The target is a HEPN domain-containing protein from bacteria, and the sequence shown may be one domain of it. The binder is a 118-residue nanobody whose three variable loops, CDR1 to CDR3, do most of the touching. Binder residues are numbered straight along the chain, not by an antibody scheme.

Target sequence: MRAEAERWFRFAEEDLRVAALVFEEQIYTQTCFHAQQAVEKILKGLLVYQERLPPKTHALLYLWEQLSPNPLSDFKEEISLLNLFYAPTRYPDALPGSLPDGYPSKDIAEKALQWATAIYQRAQEYIKRSAIE

Starting nanobody: QVQLVESGGGLVQAGGSLRLSCVVSGSISGYYVMGWYRQAPGKQRELVAAITSTGLTDYVDSVKGRFTISKDNAKKTVYLQMNSLKPEDTADYFCNLIILGRSLTSVWGQGTQVTVSS

Modelled complex:
Amino acid sequence: MRAEAERWFRFAEEDLRVAALVFEEQIYTQTCFHAQQAVEKILKGLLVYQERLPPKTHALLYLWEQLSPNPLSDFKEEISLLNLFYAPTRYPDALPGSLPDGYPSKDIAEKALQWATAIYQRAQEYIKRSAIE
Amino acid sequence: QVQLVESGGGLVQAGGSLRLSCVVSGSISGYYVMGWYRQAPGKQRELVAAITSTGLTDYVDSVKGRFTISKDNAKKTVYLQMNSLKPEDTADYFCNLIILGRSLTSVWGQGTQVTVSS
């Protein structure tokens, strides 16, 4: 179980690194996609860490709601918005700064990257603190 | 080997100001996010403010308009200017650096205490 949770976190780390690489290459759709994927894997890793079977879903808020205790309780809005970012053609005006063709702006992509990074950090701190206790 | 050293904490009266500093030693290679976090007794550590390698900033709502995060690239230092301090701001403040380079590196400082008396 610890090994399975660690595998989820390692895959989330890969998504974060890819998101940063493609952000620097100005590929903002892929930045948002990998930021969202990182958060999905973080949430599933936390559920496995809490000895729960992660639901087979891509709905970030549904995964988030299953956490108890919830170390990400203050990230509800960010997690909701991350789910919208990687489908720009369906929700092109969901956030300020969306381009007319439905592509995420640089600002939106960098927010997605920053939020996913902060969520990763919070998850790691939660795991570290719980392991000490 | 990246290390963070915080300073600037202390005791201050409500309404006062403090400036926290976080000095980075070592090399930063890649995209990064720096943040200030705080932890009050019995509470989880919470993000207060973040600044990215491109200068994008973000703040938790309770500090917007009162706190300002900034950086000085030449000095490899990140600052948190805290104005209009309230007793609720009393906590240990920690600097964090995440580097998204060839590997993910996450580093914490040892913390600096801020105490706001009424």

The starting design sat mainly on helical target residues, with a smaller contact near a target loop. From CDR1, Tyr31 packed on the target's Ala20, Phe23, Glu110 and Leu113 and hydrogen-bonded to Glu110. In CDR2, Thr52 and Thr54 also hydrogen-bonded to Glu110, and Asp58 to the target's Trp115. CDR3 placed Ile98 on Thr117 and Gln121, Leu100 on Ala20, and Leu104 on Glu13 and Tyr120, while Ser106 hydrogen-bonded to Gln121. Framework residue Arg45 formed a salt bridge with the target's Glu125. All structures and binding effects here came from computation; nothing was measured. Each round's edits were made on the template, meaning the best design so far.

Round 1 made two CDR2 edits, T52K and T54K. Predicted target affinity was far lower than the template's, so the template stayed. Both threonines had hydrogen-bonded to the target's Glu110 and packed against it, and Thr52 also touched Gln114. The model could not place the variant reliably, so its new contacts are unknown. Lysine's charge is opposite to that of Glu110, so charge alone does not explain the drop.

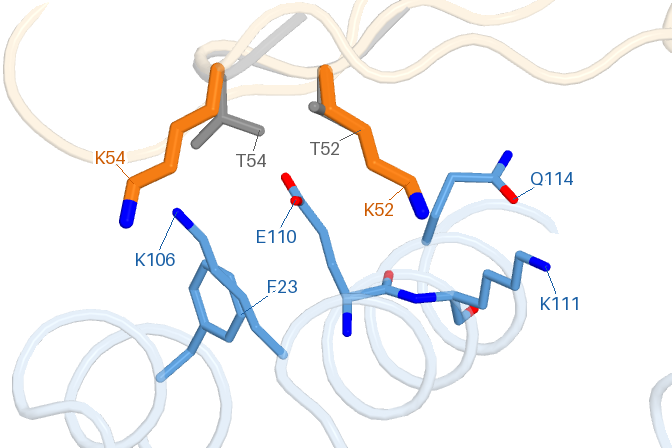
Close-up of T52K and T54K, with the old side chains in gray, the new ones in orange, and target residues Phe23, Lys106, Glu110, Lys111 and Gln114 in blue. Each close-up shows one of several predicted models, with close polar atoms joined by dashes; only those that persist from model to model count as bonds in the text.

Round 2 combined Y31D in CDR1 with S103D in CDR3. In this binder, the pair was predicted to reduce binding greatly, and neither edit was kept. Tyr31 had packed on the target's Ala20, Phe23, Glu110 and Leu113, with a hydrogen bond to Glu110; Ser103 had only grazed Arg17. No dependable pose came back. Aspartate lacks tyrosine's aromatic ring and brings a negative charge near acidic Glu110, a likely reason for the loss, though the two edits were not separated.

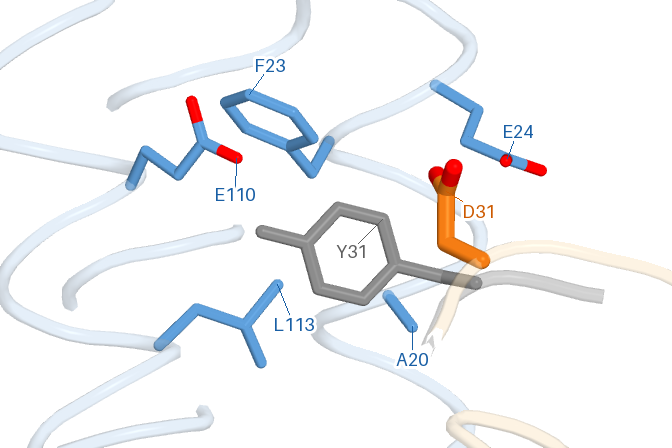
Close-up of Y31D near the target's Ala20, Phe23, Glu24, Glu110 and Leu113.

Round 3 brought together Y31T in CDR1, D58M in CDR2 and S103V in CDR3. The binder with all three was a far weaker predicted hit than the template, which was retained. Threonine keeps a hydroxyl but not the ring that had covered Ala20, Phe23 and Leu113 on the target. Methionine cannot replace the side-chain hydrogen bond Asp58 had made to the target's Trp115. Either loss may have contributed, but with no trustworthy pose the blame cannot be divided.

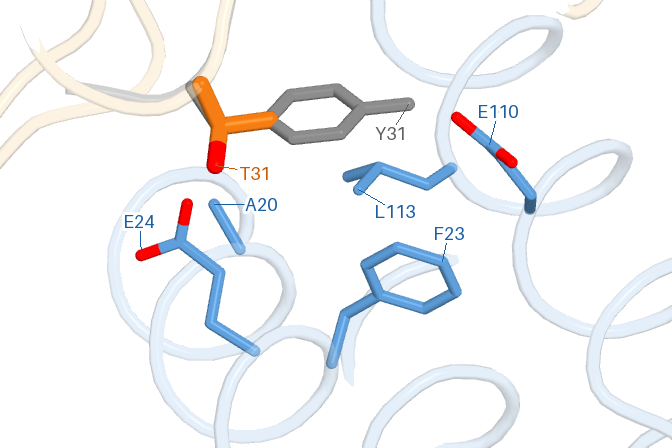
Close-up of Y31T near the target's Ala20, Phe23, Glu24, Glu110 and Leu113.

Round 4 applied T54H in CDR2 with I98T and S103E in CDR3. Predicted target affinity was higher than the template's, and the triple variant became the new template. His54 gave up the threonine's bond to Glu110 but packed on the target's Phe23, Glu24 and Glu110 and hydrogen-bonded to Glu24. Thr98 kept its packing on Thr117 and exchanged packing on Gln121 for a hydrogen bond. Glu103 still only brushed Arg17, and framework residue Gln44 gained contact with Pro71. The larger, aromatic histidine may have helped by reaching more of the target, but the gain belongs to the set.

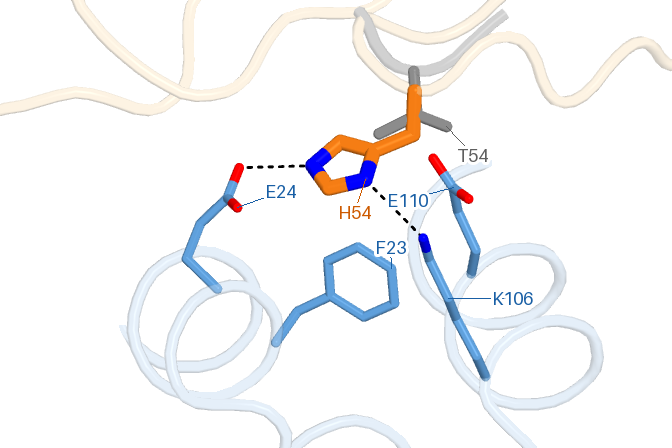
Close-up of T54H near the target's Phe23, Glu24, Lys106 and Glu110.

Round 5 tested T52K and H54Y in CDR2 alongside R102H in CDR3. In this binder, the combination was predicted to reduce binding greatly, and it was dropped. Thr52 had bonded to the target's Glu110, and His54 had bonded to Glu24 while packing on Phe23. Arg102 had held Arg17 through its own backbone, so its side chain was not the contacting part. Tyrosine is aromatic like histidine but bulkier, and may not have fitted as well. Without a reliable pose, the contacts do not show which edit did the harm.

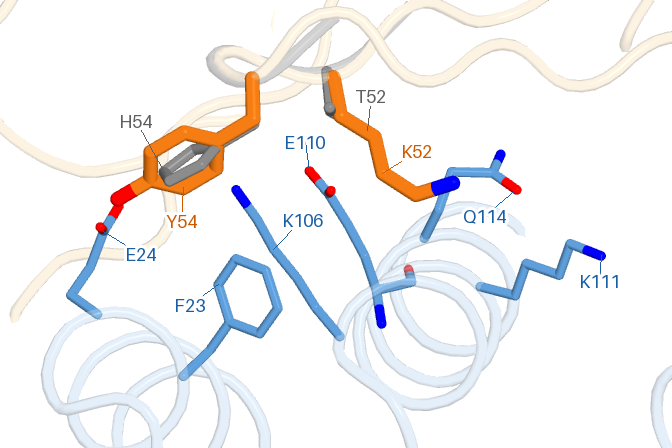
Close-up of T52K and H54Y near the target's Phe23, Glu24, Lys106, Glu110, Lys111 and Gln114.

Round 6 paired Y31W in CDR1 with T98Y in CDR3. The double variant was a far weaker predicted hit than the template, which remained in place. Tryptophan preserves an aromatic surface but not tyrosine's hydroxyl, and Tyr31 had both packed on the target and bonded to Glu110. At position 98, the small threonine had packed on Thr117 and bonded to Gln121. Added bulk at both positions is a plausible cause, but no confident placement was available to test it.

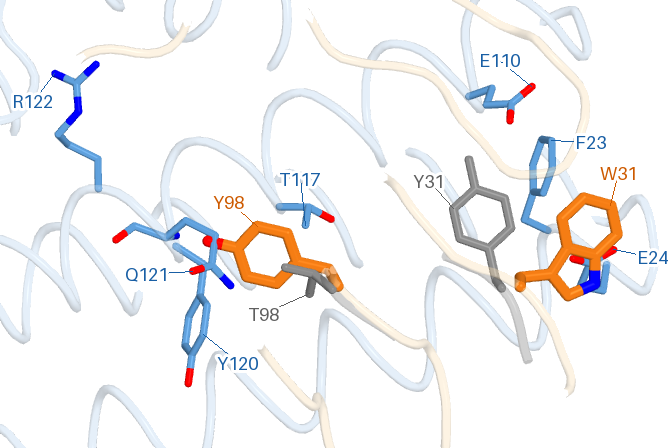
Close-up of Y31W and T98Y near the target's Phe23, Glu24, Glu110, Thr117, Tyr120, Gln121 and Arg122.

Round 7 joined Y31S in CDR1 to N96D and T98S in CDR3. Predicted target affinity was far lower than the template's, and none of the three was carried forward. Serine removes the ring that Tyr31 had laid over the target's Ala20, Phe23 and Leu113, probably a serious loss. Asn96 had been only lightly in touch with Gln121, and serine at 98 retains a hydroxyl while giving up a methyl group. The model offered no dependable pose, so the individual effects remain open.

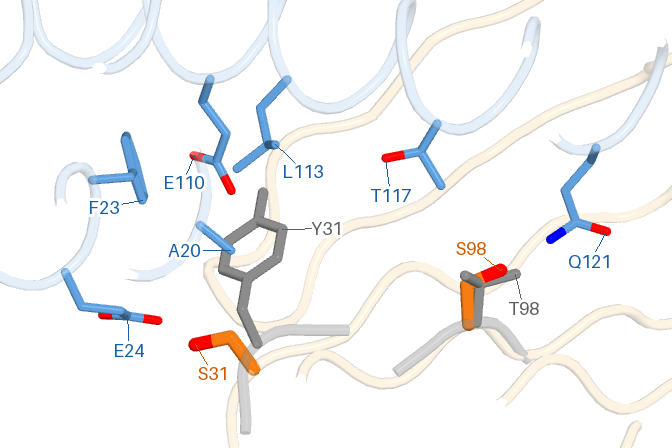
Close-up of Y31S and T98S near the target's Ala20, Phe23, Glu24, Glu110, Leu113, Thr117 and Gln121.

Round 8 made a single CDR3 edit, S106L. In this binder, it was predicted to boost binding, and it entered the template. Ser106 had hydrogen-bonded to the target's Gln121; Leu106 instead packed on Tyr120, Gln121 and Gln124. Binder residues Tyr37 and Asn96 both gained hydrogen bonds to Gln121. The larger nonpolar side chain probably helped by covering more of this helical surface. Because the edit was made alone, the predicted gain can be assigned to it.

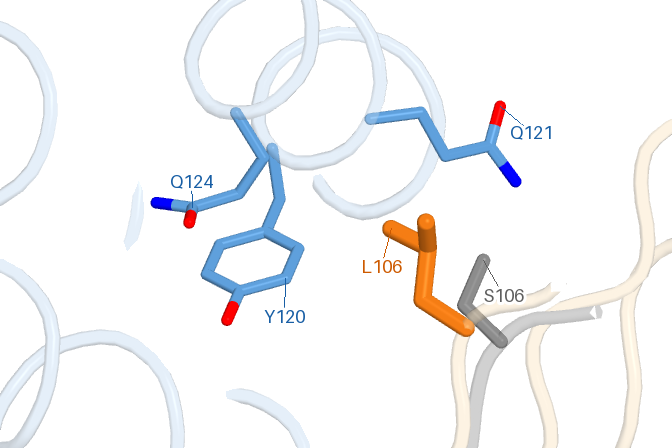
Close-up of S106L near the target's Tyr120, Gln121 and Gln124.

Round 9 changed the same CDR3 position again, with L106P alone. The binder with this edit was a far weaker predicted hit than the template, so Leu106 stayed. Leucine had packed on the target's Tyr120, Gln121 and Gln124. Proline is smaller and stiffens the backbone, and either property could have disturbed that packing. No reliable pose was returned to show which mattered.

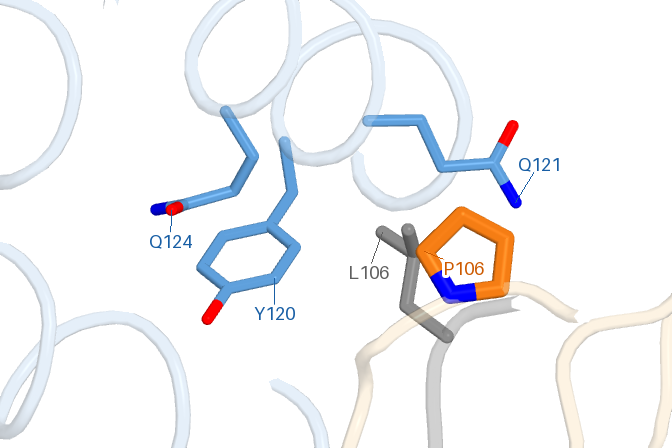
Close-up of L106P near the target's Tyr120, Gln121 and Gln124.

Round 10 made two nonpolar swaps in CDR3, L104F and L106I. Predicted target affinity was lower than the template's, and both leucines were kept. Phe104 actually broadened its reach, from Glu13 and Tyr120 to include the target's Leu16 and Arg17. Ile106, however, lost touch with Gln124. Elsewhere, Val33 stopped packing on Thr117, Ala50 on Gln114, and Gln44 lost a hydrogen bond to Ser73. The extra contact at 104 apparently did not pay for these losses, though the edits were not separated.

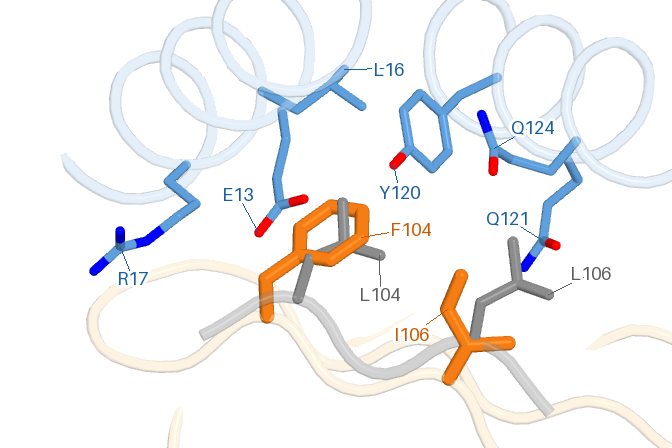
Close-up of L104F and L106I near the target's Glu13, Leu16, Arg17, Tyr120, Gln121 and Gln124.

Round 11 changed two residues with no steady target contact, M34V in CDR1 and T105I in CDR3. In this binder, the pair was predicted to boost binding, and both edits joined the template. Neither new side chain touched the target steadily. Nearby, Tyr37 gained a hydrogen bond to the backbone of the target's Ala118, Gln44 gained one to Arg122, and Thr98 packed on Gln121. The effect may be indirect, through the binder's own shape, but the contacts do not establish how.

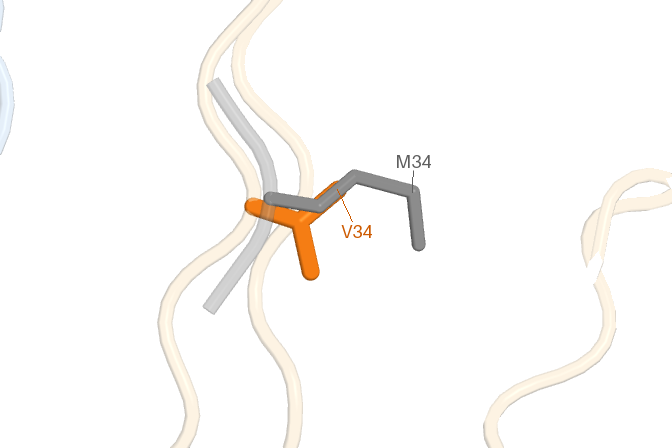
Close-up of M34V, where no target residue lies close enough to be drawn.

Round 12 gathered V33A from CDR1, L56D from CDR2 and L106F from CDR3. The triple variant was a far weaker predicted hit than the template, and it was set aside. Val33 had packed on the target's Gln114 and Thr117, Leu56 on Glu110 and Lys111, and Leu106 on Tyr120, Gln121 and Gln124. Alanine offers less surface, and aspartate puts a negative charge near Glu110; both are plausible costs. Without a dependable pose, no one edit can be singled out.

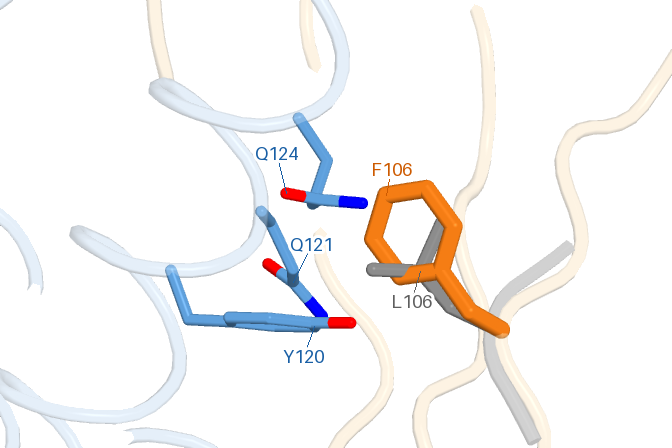
Close-up of L106F near the target's Tyr120, Gln121 and Gln124.

Round 13 coupled A50T in CDR2 with L106P in CDR3. Predicted target affinity was similar to the template's, and the template was left unchanged. Thr50 added a hydrogen bond to the target's Gln114 while still packing on it. Pro106 kept its packing on Tyr120 and Gln124 but lost Gln121. Leu47 and Leu56 gained backbone hydrogen bonds to Asp74 and Gln114, whereas His54 lost Phe23 and Glu24. These gains and losses may have balanced. Proline at 106 was therefore tolerated here, unlike in round 9, but the template and the accompanying edit both differed.

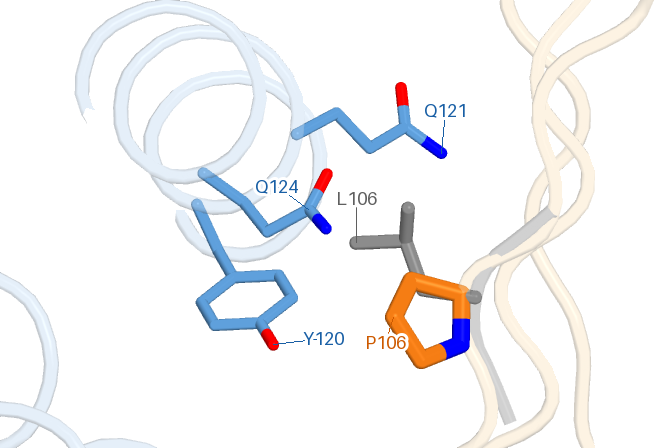
Close-up of L106P near the target's Tyr120, Gln121 and Gln124.

Round 14 united V33T in CDR1 with T98Q and L104Y in CDR3. In this binder, the set was predicted to reduce binding, and it was not adopted. Thr33 lost the steady contacts Val33 had made with the target's Gln114, Thr117 and Gln121. Gln98 kept the same contacts as threonine, while Tyr104 held Glu13 and Tyr120 but let go of Arg17. Framework residue Tyr37 also lost its bond to Ala118 and its packing on Gln121. The more polar side chain at 33 may have suited its place less well, but the edits came together.

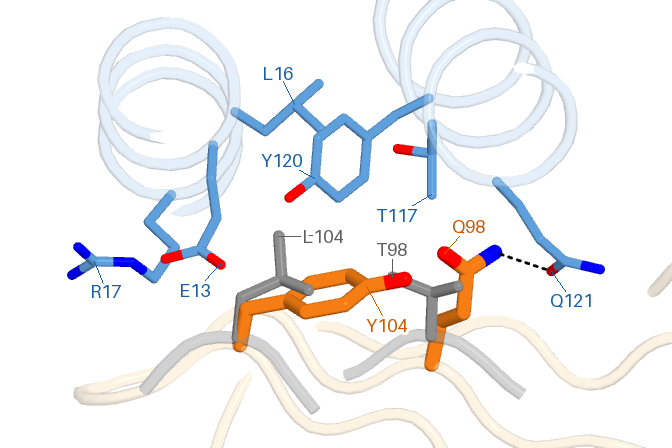
Close-up of T98Q and L104Y near the target's Glu13, Leu16, Arg17, Thr117, Tyr120 and Gln121.

Round 15 matched D58E in CDR2 with L100F in CDR3. The binder with both was a far weaker predicted hit than the template, which was kept. Glu58 packed on the target's Lys111 and Gln114 but lost Asp58's hydrogen bond to Trp115. Phe100 retained Leu16 and Ala20 and added Leu113 and Thr117. Even so, Val33 lost Gln114, and Tyr37 lost its contacts with Ala118 and Gln121. The added size at both positions may have shifted neighboring contacts, but the share of each edit is unclear.

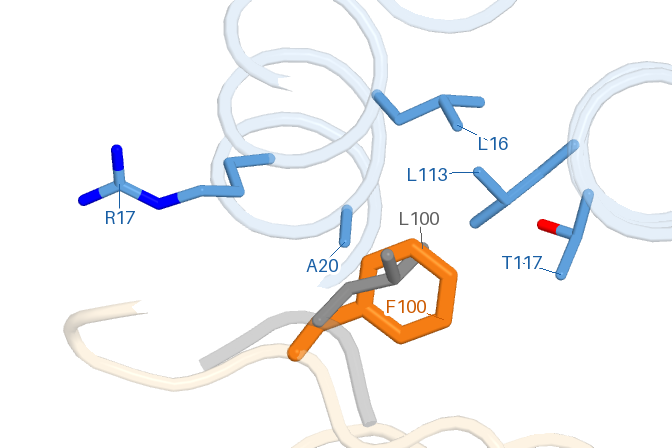
Close-up of L100F near the target's Leu16, Arg17, Ala20, Leu113 and Thr117.

Round 16 put D58S in CDR2 together with T98W and G101E in CDR3. Predicted target affinity was far lower than the template's, and all three edits were discarded. Asp58 had bonded to the target's Trp115 despite sitting near like-charged Glu78. Thr98 had packed on Thr117 and Gln121 and bonded to the latter, and Gly101 had held Arg17 through its backbone. Tryptophan is much bulkier than threonine, a possible source of trouble, but no trustworthy pose was available to confirm it.

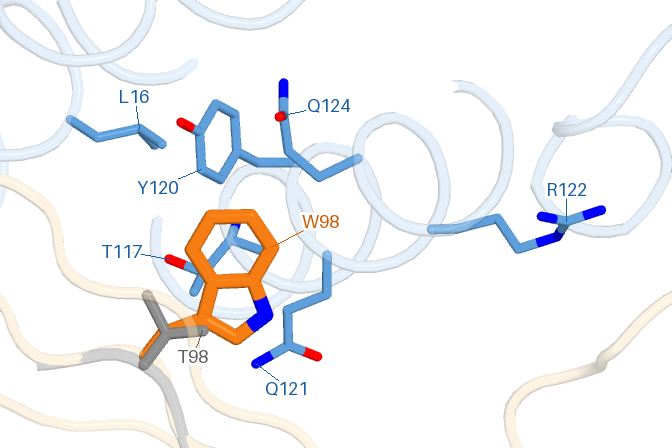
Close-up of T98W near the target's Leu16, Thr117, Tyr120, Gln121, Arg122 and Gln124.

Round 17 made one CDR2 edit, H54R. In this binder, it was predicted to leave binding about the same, and His54 stayed in the template. Histidine had packed on the target's Phe23, Glu24 and Glu110 and hydrogen-bonded to Glu24. Arginine replaced all of that with a salt bridge to Glu24. The opposite charges probably made up for the lost packing, leaving no clear advantage.

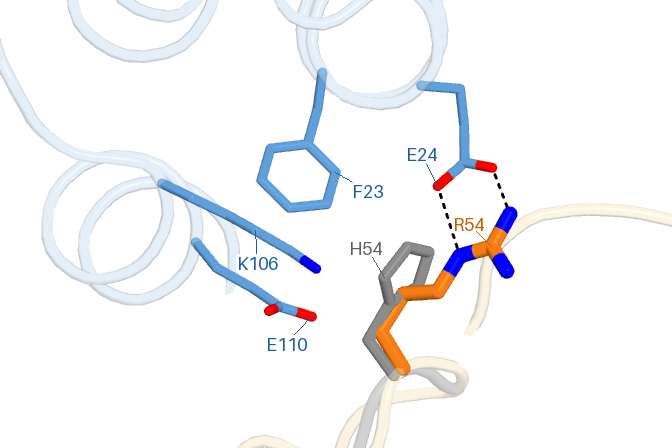
Close-up of H54R near the target's Phe23, Glu24, Lys106 and Glu110.

Round 18 combined L100I and L106D, both in CDR3. The double variant was a far weaker predicted hit than the template, and neither edit was accepted. Ile100 exchanged the target's Leu16 for Arg17 and Thr117 while keeping Ala20. Asp106 made a hydrogen bond to Gln121 but lost leucine's packing on Tyr120, Gln121 and Gln124. Val33 and Tyr37 also lost target contacts. Replacing a nonpolar side chain with a charged one at 106 is a likely contributor, though the edit at 100 may have mattered too.

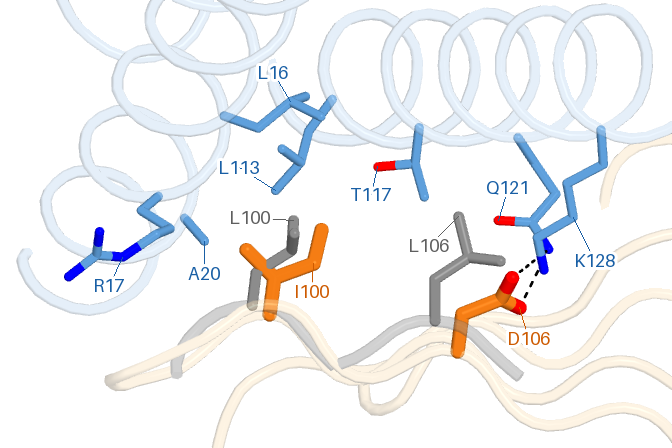
Close-up of L100I and L106D near the target's Leu16, Arg17, Ala20, Leu113, Thr117, Gln121 and Lys128.

The best design overall was therefore the template set in round 11. It carries T54H, I98T, S103E, S106L, M34V and T105I, and its predicted binding is far stronger than the starting design's.

Final nanobody: QVQLVESGGGLVQAGGSLRLSCVVSGSISGYYVVGWYRQAPGKQRELVAAITSHGLTDYVDSVKGRFTISKDNAKKTVYLQMNSLKPEDTADYFCNLTILGRELILVWGQGTQVTVSS

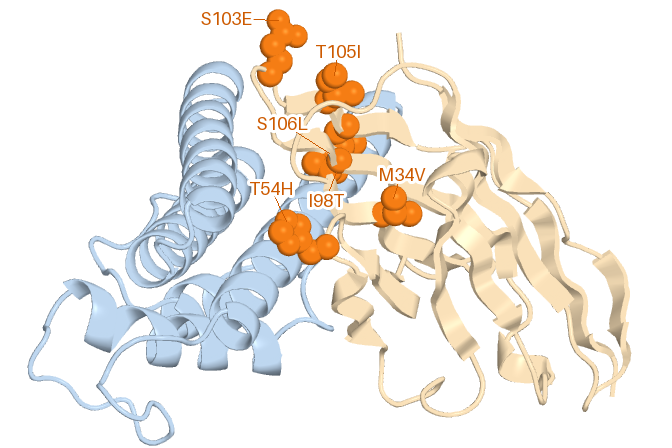
The whole final complex, with the target in pale blue, the binder in pale orange, and side chains that differ from the start shown as orange spheres.

For this target, the predictions favor a nonpolar CDR3 set against the helical surface, with CDR1 and CDR2 gathered around Glu110 and Glu24. Position 106 gives the clearest lesson: leucine alone improved on serine, packing on the target's Tyr120, Gln121 and Gln124. Proline there was costly alone but tolerated beside A50T in a later template, and sets containing isoleucine, phenylalanine or aspartate all fell behind. Leucine is also the safer choice at 100 and 104, since sets replacing it there did worse even when the new side chain reached more of the target.

Tyr31 is best left alone, with its ring on Ala20, Phe23 and Leu113 and its hydrogen bond to Glu110. Aspartate, threonine, tryptophan and serine all appeared in much weaker sets, though never by themselves. Position 54 wants a side chain that can engage Glu24: histidine does so, and arginine was about equal. At 98, a small threonine able to pack and hydrogen-bond looks preferable to the larger residues tried, but that evidence is also shared with other edits. Keeping Thr52, Val33 and Asp58 is prudent for the same reason, as every set that changed them lost ground. Finally, M34V and T105I suggest that residues without steady target contact can still matter, although the pair was never split and its mechanism remains open.